The target is an Imm40 family immunity protein from Bacteroidota, or possibly one domain of it. Its site is a patch of strands and neighboring loops that mixes aromatic, aliphatic and charged side chains. The binder is a helical minibinder of 94 residues.

Target sequence: MNDVIWSYSIDKILGSGLSLESLGIKNWALSRQKVLQVLEQFRELQVPILGGDVYRLVNGALRSNYDNWYCDELPNEFLSDFVIRSIDKAKQYIESYNIKKGDDIFFTLVPKV

Starting binder: MIKEFIERQLSSLSQFLKAGSYRGLIGFALFILKRYGIKIDPELKEKADKVSNGPIPDEELKKILLEAVEKLKEKMPEFSEILEKIKKAIEEAL

Folding the sequences together gives this model.
Amino acid sequence: MNDVIWSYSIDKILGSGLSLESLGIKNWALSRQKVLQVLEQFRELQVPILGGDVYRLVNGALRSNYDNWYCDELPNEFLSDFVIRSIDKAKQYIESYNIKKGDDIFFTLVPKV
Amino acid sequence: MIKEFIERQLSSLSQFLKAGSYRGLIGFALFILKRYGIKIDPELKEKADKVSNGPIPDEELKKILLEAVEKLKEKMPEFSEILEKIKKAIEEAL
């Protein structure tokens, strides 16, 4: 499918992840290493990240484990400041996430477009 | 403008919904209510906590999200157009 989900640029970056289409969700899930790389690309593109969700890969199927984060905008905040703050919050959440031994954990991002 | 800020925040709810990020959607919606100066009804808060604290069947989730949208429309009638779009998106997603 070549339908645009977020934007051409964002979809190209996220599209290296695992598709959530089997769950009826038009997004991608990325490993911790990959999502941290992707966050730096979004910083360069000035794309704020509103939040994200955590999935576990079990027997070839992604399942939400219902862990999540979000980052709200502030009144009178410049876009460039929101980009920095929202991406830093995502990085902090993902870097500090406790991946239990044997769990295959993936993260999704909700970009603001 | 405060109205424009709230409209941007409400539009972000649809992006959470598109992403299947329902717990993020609930948290973000509660934040909007706080910024608009609306006290959260205890009943709605209890339901939002239920969504946040663990797995919930899709049918129950849908009912909670639709109920929250209706409460938002009651409290913020000037934003009814965007909230109706969010309601329709919830009905299509769930």
């Amino acid at each position: 499918m070549n339908d645009v989900i977020w934007s051409y640029s964002i979809d190209k970056i996220l599209g290296s992840g695992l598709s959530l289409e089997s769950l009826g969700i038009k997004n991608w899930a990325l490993s911790r290493q990959k999502v941290l790389q992707v966050l730096e690309q979004f910083r360069e593109l000035q794309v704020p990240i509103l939040g994200g969700d955590v999935y576990r890969l079990v027997n070839g199927a992604l399942r939400s484990n219902y862990d999540n984060w979000y980052c709200d905008e502030l009144p009178n905040e410049f876009l460039s400041d929101f980009v920095i703050r929202s991406i830093d919050k995502a990085k902090q959440y993902i870097e500090s996430y406790n991946i239990k031994k044997g769990d295959d954990i993936f993260f999704t991002l909700v970009p603001k477009v | 403008m405060i109205k424009e800020f709230i409209e941007r925040q409400l539009s972000s709810l649809s992006q959470f919904l598109k992403a299947g990020s329902y717990r993020g959607l609930i948290g973000f919606a509660l934040f909007i209510l706080k910024r608009y100066g609306i006290k959260i009804d205890p009943e709605l808060k209890e339901k939002a906590d239920k969504v946040s604290n663990g797995p919930i069947p899709d049918e129950e989730l849908k009912k909670i999200l639709l109920e929250a949208v209706e409460k938002l429309k009651e409290k913020m009638p000037e934003f009814s157009e965007i909230l109706e779009k969010i309601k329709k998106a919830i009905e299509e997603a769930l």

Nothing here is measured in a lab; every structure and every effect on binding is a computer prediction. Each candidate carries mutations in the binder and is compared with the current lead, which at first is the starting design.

How does R23L bind compared with the current lead? Binder Arg23, in helix 2, rests against target Tyr66. The candidate is predicted to bind far more weakly, and the model cannot place it reliably. Leucine has no polar tip, which may be a drawback beside target Tyr66 and Asn68.

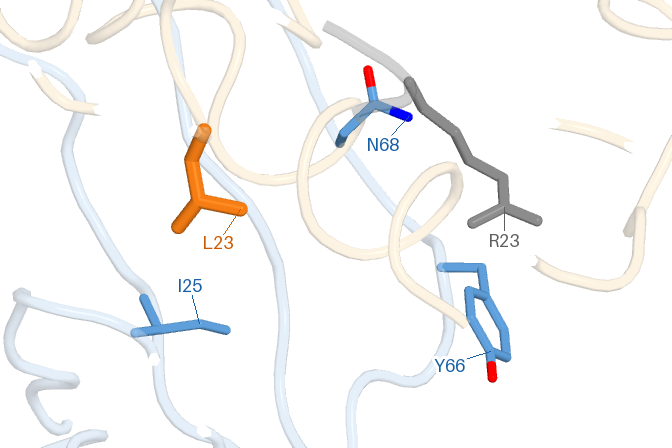
R23L laid onto the earlier pose near target Ile25, Tyr66 and Asn68, with the old side chain gray, the new one orange and target residues blue. The close-ups each come from a single predicted structure, whose polar contacts are dashed; the text follows the consensus of the predictions, so the two can differ.

What happens to binding with S21R/F28Q? Binder Ser21, in a loop, hydrogen bonds to target Asp53, and Phe28 in helix 2 lies against target Tyr70 and Asp72. Predicted binding gets much weaker, with no trustworthy complex to inspect. Arginine may be too long for the serine's place despite its complementary charge, or the lost ring may matter more.

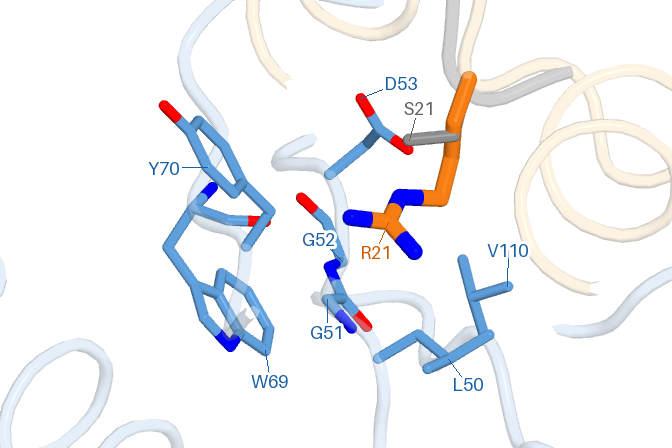
S21R laid onto the earlier pose, with target Leu50, Asp53, Tyr70 and Val110.

Could Q15K/G27Q weaken the interaction? Binder Gln15, in helix 1, touches target Trp6 and Leu50 and hydrogen bonds to the backbone of target Val113. Gly27, in helix 2, only grazes target Tyr70. Weakening is unlikely: the pair is predicted to strengthen binding and becomes the current lead. Lys15 keeps the old contacts, while Gln27 leans on target Tyr70 and hydrogen bonds to target Asn68. Filling the space beside the glycine is a plausible reason, though neither mutation is tested alone.

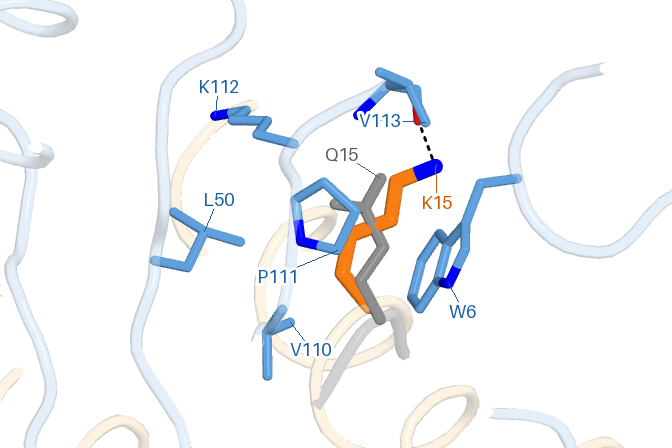
Q15K among target Trp6, Leu50, Lys112 and Val113.

What should we expect from K18R/F31L/S52D? Binder Lys18, in helix 1, lies along target Ile5 and Trp6 and hydrogen bonds to the Ile5 backbone. Phe31 in helix 2 meets target Asp72, and Ser52 in helix 3 brushes target Tyr66. Expect much weaker binding. No dependable arrangement emerges, so the bulkier tip at 18, the missing ring at 31 and the new negative charge all remain suspects.

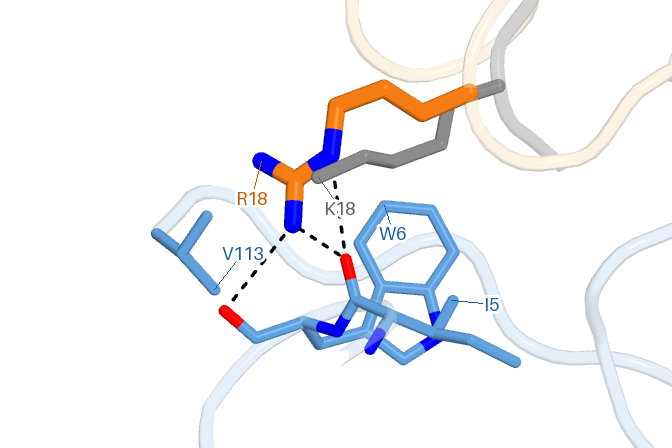
K18R beside target Ile5, Trp6 and Val113.

Is K18F/R23Y/Q27R worth synthesizing for tighter binding? Binder Lys18 bonds to the backbone of target Ile5, Arg23 touches target Tyr66, and Gln27 bonds to target Asn68. No, it is predicted to bind far worse, and its placement is uncertain. Phenylalanine cannot supply the lysine's hydrogen bond, and the other two substitutions may fit poorly around target Asn68.

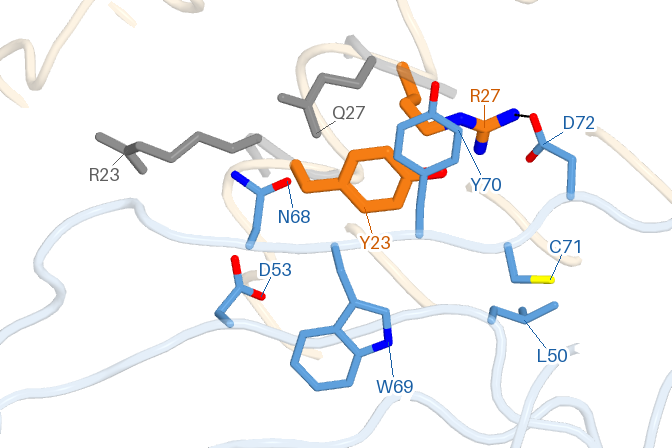
R23Y/Q27R with target Asp53, Asn68, Tyr70 and Asp72.

Is S12E/F16Y a stronger or weaker binder than the current lead? In helix 1, binder Ser12 touches target Leu50 and hydrogen bonds to target Lys112, while Phe16 nestles among target Leu50, Tyr70 and Val110. It is much weaker in the prediction, which settles on no clear binding mode. Glutamate could in principle pair with the lysine but may need too much room, and tyrosine brings a hydroxyl into a largely nonpolar patch.

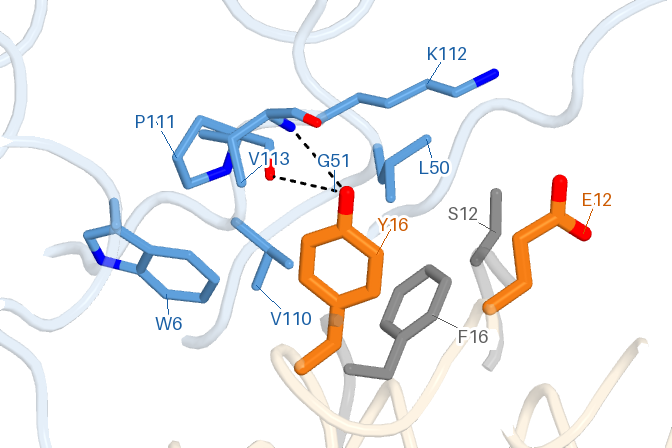
S12E/F16Y near target Leu50, Val110 and Lys112.

How does R8K/K18R/G24S compare with the current lead? Binder Arg8, in helix 1, forms a salt bridge with target Glu73 and a backbone hydrogen bond with target Lys112. Lys18 holds target Ile5 and Trp6, and Gly24 in helix 2 just reaches target Asn68. Modelled binding is far weaker, and the complex is too uncertain to read. All charges are preserved, so side-chain shape may be the problem.

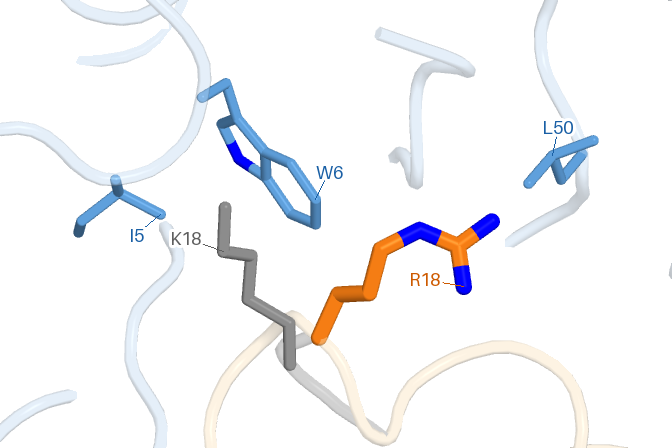
K18R with target Ile5, Trp6 and Leu50.

What happens if we go with S21E/F31M? Binder Ser21 bonds to target Asp53, and Phe31 sits against target Asp72. Predicted binding falls sharply, leaving no credible docked structure. Glutamate would put like charges side by side, and methionine trades a flat ring for a flexible chain. Both replacements of Ser21 are long and charged, so this spot may prefer something small, though neither comes alone.

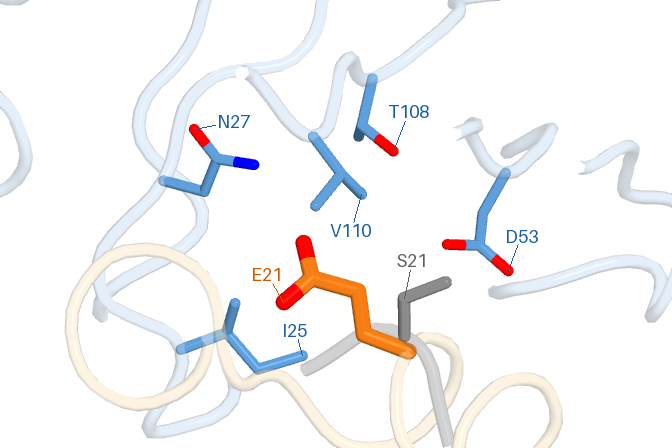
S21E laid onto the earlier pose near target Ile25, Asn27 and Asp53.

Could R23N loosen the grip on the target? Binder Arg23 rests on target Tyr66. Probably not; predicted binding stays about the same, and the current lead is kept. Asn23 hydrogen bonds to the backbone of target Tyr66 and touches target Asn68. Set beside the leucine result, this suggests that a suitable polar group matters here more than length or positive charge.

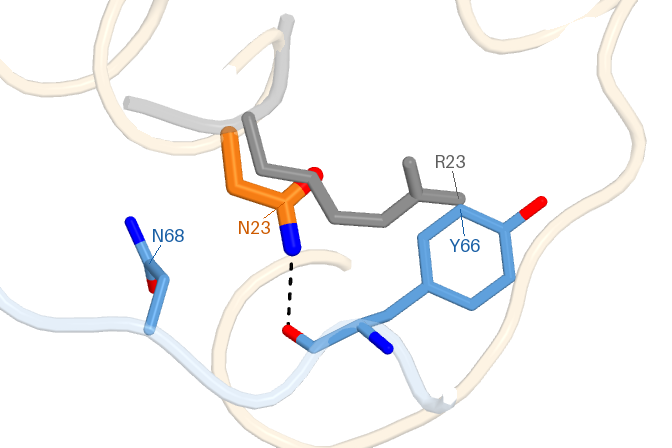
R23N beside target Tyr66 and Asn68.

What would you expect S12V/F31D to do? Binder Ser12 contacts target Leu50 and Lys112, and Phe31 contacts target Asp72. The prediction is a steep loss of binding, without a reliable fit to the target. Valine lacks the hydroxyl that bonds to the lysine, and an aspartate facing target Asp72 would probably be repelled.

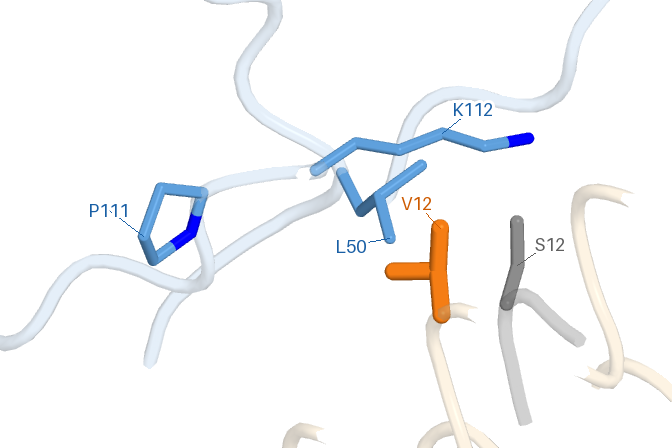
S12V laid onto the earlier pose, with target Leu50, Pro111 and Lys112.

Is K15R/F16T/F31M worth making? Binder Lys15 touches target Trp6 and Leu50 and bonds to the backbone of target Val113. Phe16 covers target Leu50, Tyr70 and Val110, and Phe31 meets target Asp72. No, it is expected to bind much worse, and the model is unsure where it sits. Two aromatic rings go at once, and threonine is probably too small and polar to cover the patch at 16.

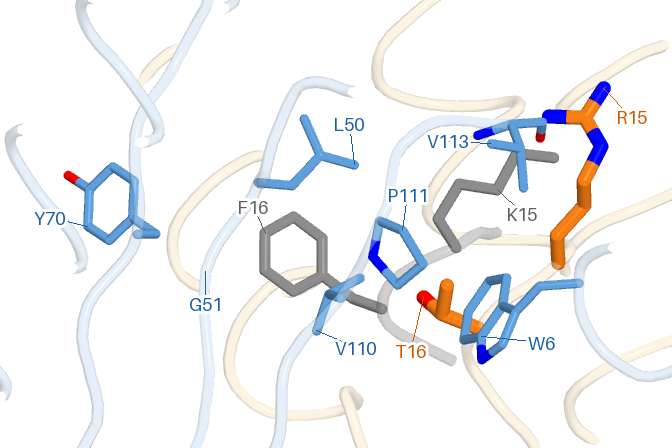
K15R/F16T laid onto the earlier pose among target Trp6, Leu50, Tyr70 and Val110.

Does D58K make a stronger or weaker binder? Binder Asp58, in helix 4, has no lasting contact with the target. The candidate is predicted to be stronger and becomes the current lead. Lys58 has no lasting contact either, although binder Arg23 now touches target Asn68. The contacts do not really explain the gain; the charge reversal might act at a distance or through the binder's own fold.

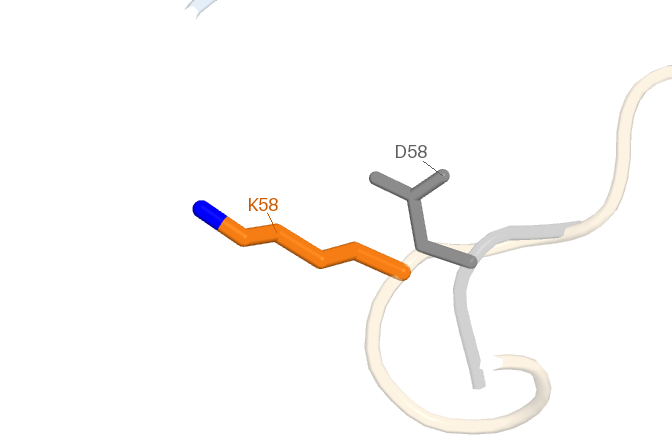
D58K, with no target residue close enough to be drawn.

How does S12T/F16Y bind relative to the current lead? Binder Ser12 bonds to target Lys112 beside target Leu50, and Phe16 fits against target Leu50, Tyr70 and Val110. It binds far more weakly in the model, which finds no convincing orientation. The additions are only a methyl and a hydroxyl, suggesting that at least one of these positions is very particular about its occupant.

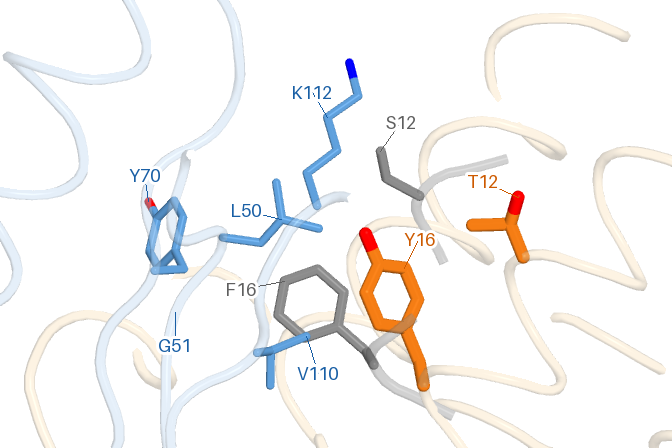
S12T/F16Y with target Leu50, Gly51, Tyr70 and Lys112.

What becomes of binding with Q9F/F16Y/K18N? Binder Gln9, in helix 1, skims target Asp72 and Glu73. Phe16 occupies the patch around target Leu50, and Lys18 holds target Ile5 and Trp6. Predicted binding gets much weaker, and no contacts can be trusted. Tyr16 recurs in a poor candidate, which casts suspicion on it, but asparagine may also be too short to replace the lysine.

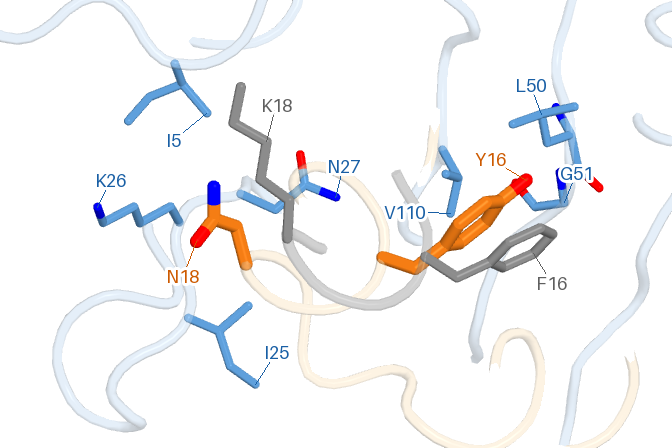
F16Y/K18N laid onto the earlier pose near target Ile5, Ile25, Leu50 and Val110.

Could R23H weaken the interaction? In the current lead, binder Arg23 hydrogen bonds to the backbone of target Tyr66 and touches target Asn68. Yes, it is predicted to weaken it. His23 lies against target Tyr66 but makes neither of those contacts. Polarity alone seems insufficient: a rigid ring may be unable to aim its donor as arginine or asparagine can.

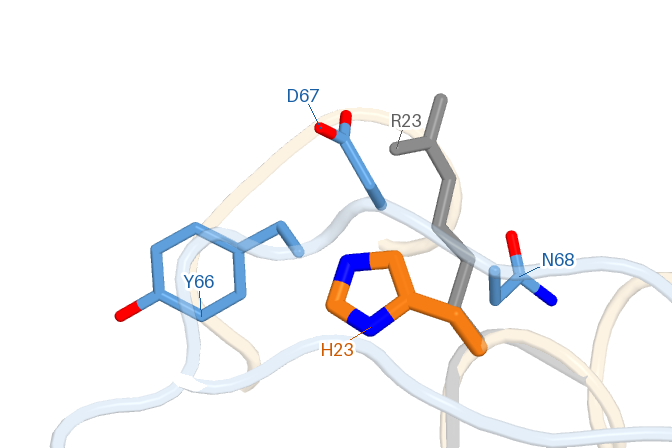
R23H beside target Tyr66, Asp67 and Asn68.

What should K15Y/R23N/M76F do to binding? Binder Lys15 touches target Trp6 and Leu50 and bonds to the backbone of target Val113. Arg23 engages target Tyr66 and Asn68, and Met76, in a loop, has no regular target contact. Binding is predicted to strengthen, and this candidate becomes the current lead. Tyr15 keeps the lysine's contacts and also spreads over target Lys112 and Val113. Asn23 preserves the arginine's contacts, and Phe76 stays out of the interface. Elsewhere, binder Arg8 gains a backbone hydrogen bond with target Lys112, while binder Arg35 loses its salt bridge to target Asp72. The broader ring at 15 is a plausible contributor, since R23N alone was neutral earlier, but it cannot be separated from its companions.

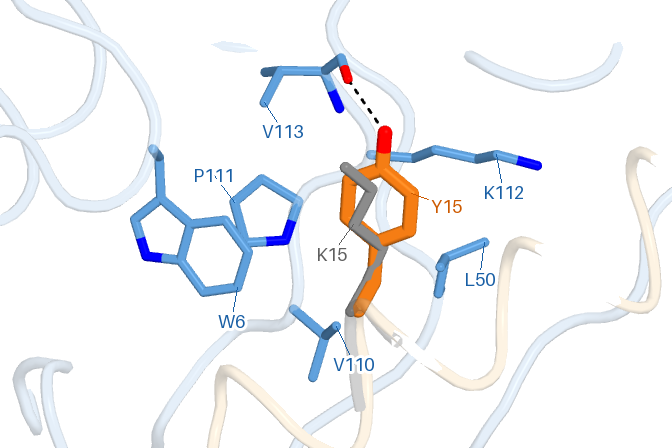
K15Y among target Trp6, Leu50, Lys112 and Val113.

Is K18R/A19S/F31L worth synthesizing? Binder Lys18 holds target Ile5 and Trp6, its helix 1 neighbor Ala19 touches target Trp6 and Val110, and Phe31 meets target Asp72. No, it is predicted to bind far worse. Arg18 keeps the backbone hydrogen bond but no longer lies against target Ile5, and Ser19 loses target Val110. Leu31 still reaches target Asp72, and binder Arg35 regains its salt bridge there. The thinner nonpolar contact may cost more than that salt bridge returns.

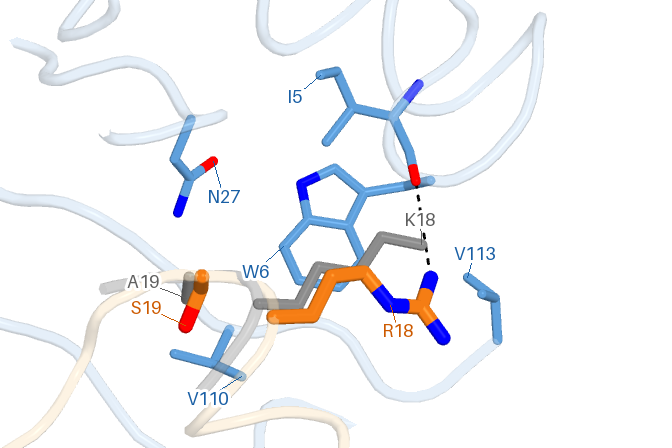
K18R/A19S near target Ile5, Trp6 and Val110.

Is G20F/F31L stronger or weaker than the current lead? Binder Gly20, in a loop, lightly touches target Ile25 and Tyr55, and Phe31 rests on target Asp72. It is predicted to be much weaker, with no well-defined complex. A large ring may crowd the target or strain a turn that relies on glycine, and the loss of Phe31 may contribute too.

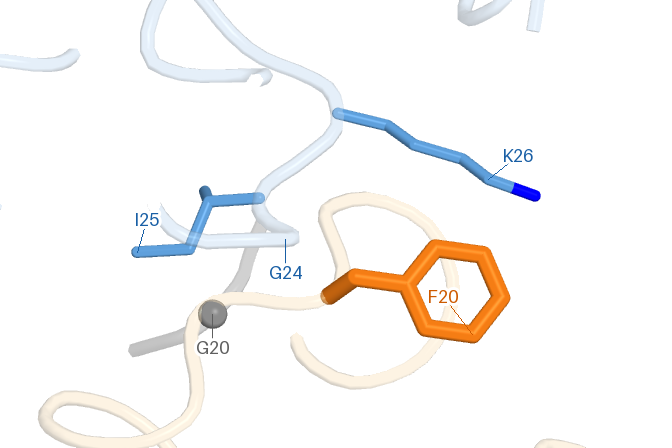
G20F beside target Gly24, Ile25 and Lys26.

The best design overall is the K15Y/R23N/M76F candidate, which differs from the start by Q15Y/R23N/G27Q/D58K/M76F. It is predicted to bind far better than the starting design, and its interface is modelled with confidence.

Final binder: MIKEFIERQLSSLSYFLKAGSYNGLIQFALFILKRYGIKIDPELKEKADKVSNGPIPKEELKKILLEAVEKLKEKFPEFSEILEKIKKAIEEAL

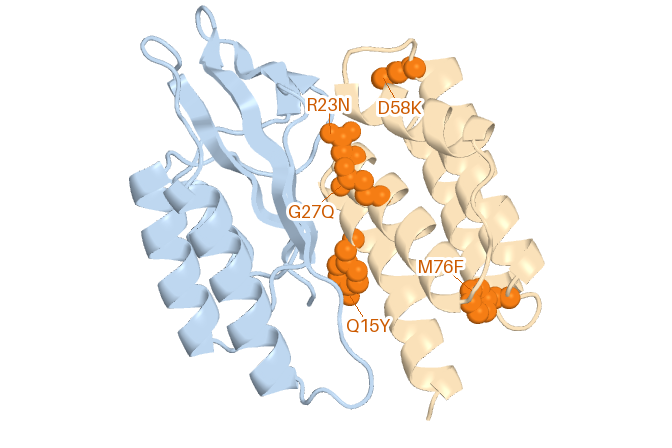
The whole final complex, with the target pale blue, the binder pale orange and side chains that differ from the start as orange spheres.

The predictions favor a binder that covers the target's nonpolar patch of Trp6, Leu50, Tyr70 and Val110 with closely fitted side chains. Binder Phe16 and the small Ala19 do this, along with position 15, where tyrosine gives the broadest coverage and still bonds to the backbone of target Val113. Binder Phe5, Phe28 and Phe31 extend the contact over the target stretch from Tyr70 to Pro75.

Around that patch, they favor well-placed polar groups: binder Arg8 for target Glu73, Ser12 for target Lys112, Lys18 for the backbone of target Ile5, Ser21 for target Asp53 and Gln27 for target Asn68. Position 23 suits asparagine or arginine, which can bond to the backbone of target Tyr66. Away from the interface, lysine is preferred to aspartate at 58, for reasons that remain unclear.

The predictions argue against leucine or histidine at 23, and probably against acidic side chains facing target Asp53 or Asp72. Every candidate that changes binder Ser12, Phe16, Lys18, Ser21 or Phe31 fares far worse, even when the substitution looks conservative. Those mutations always come in combination, so individual blame is uncertain, but the modelled results favor keeping these residues and adding contact beside them.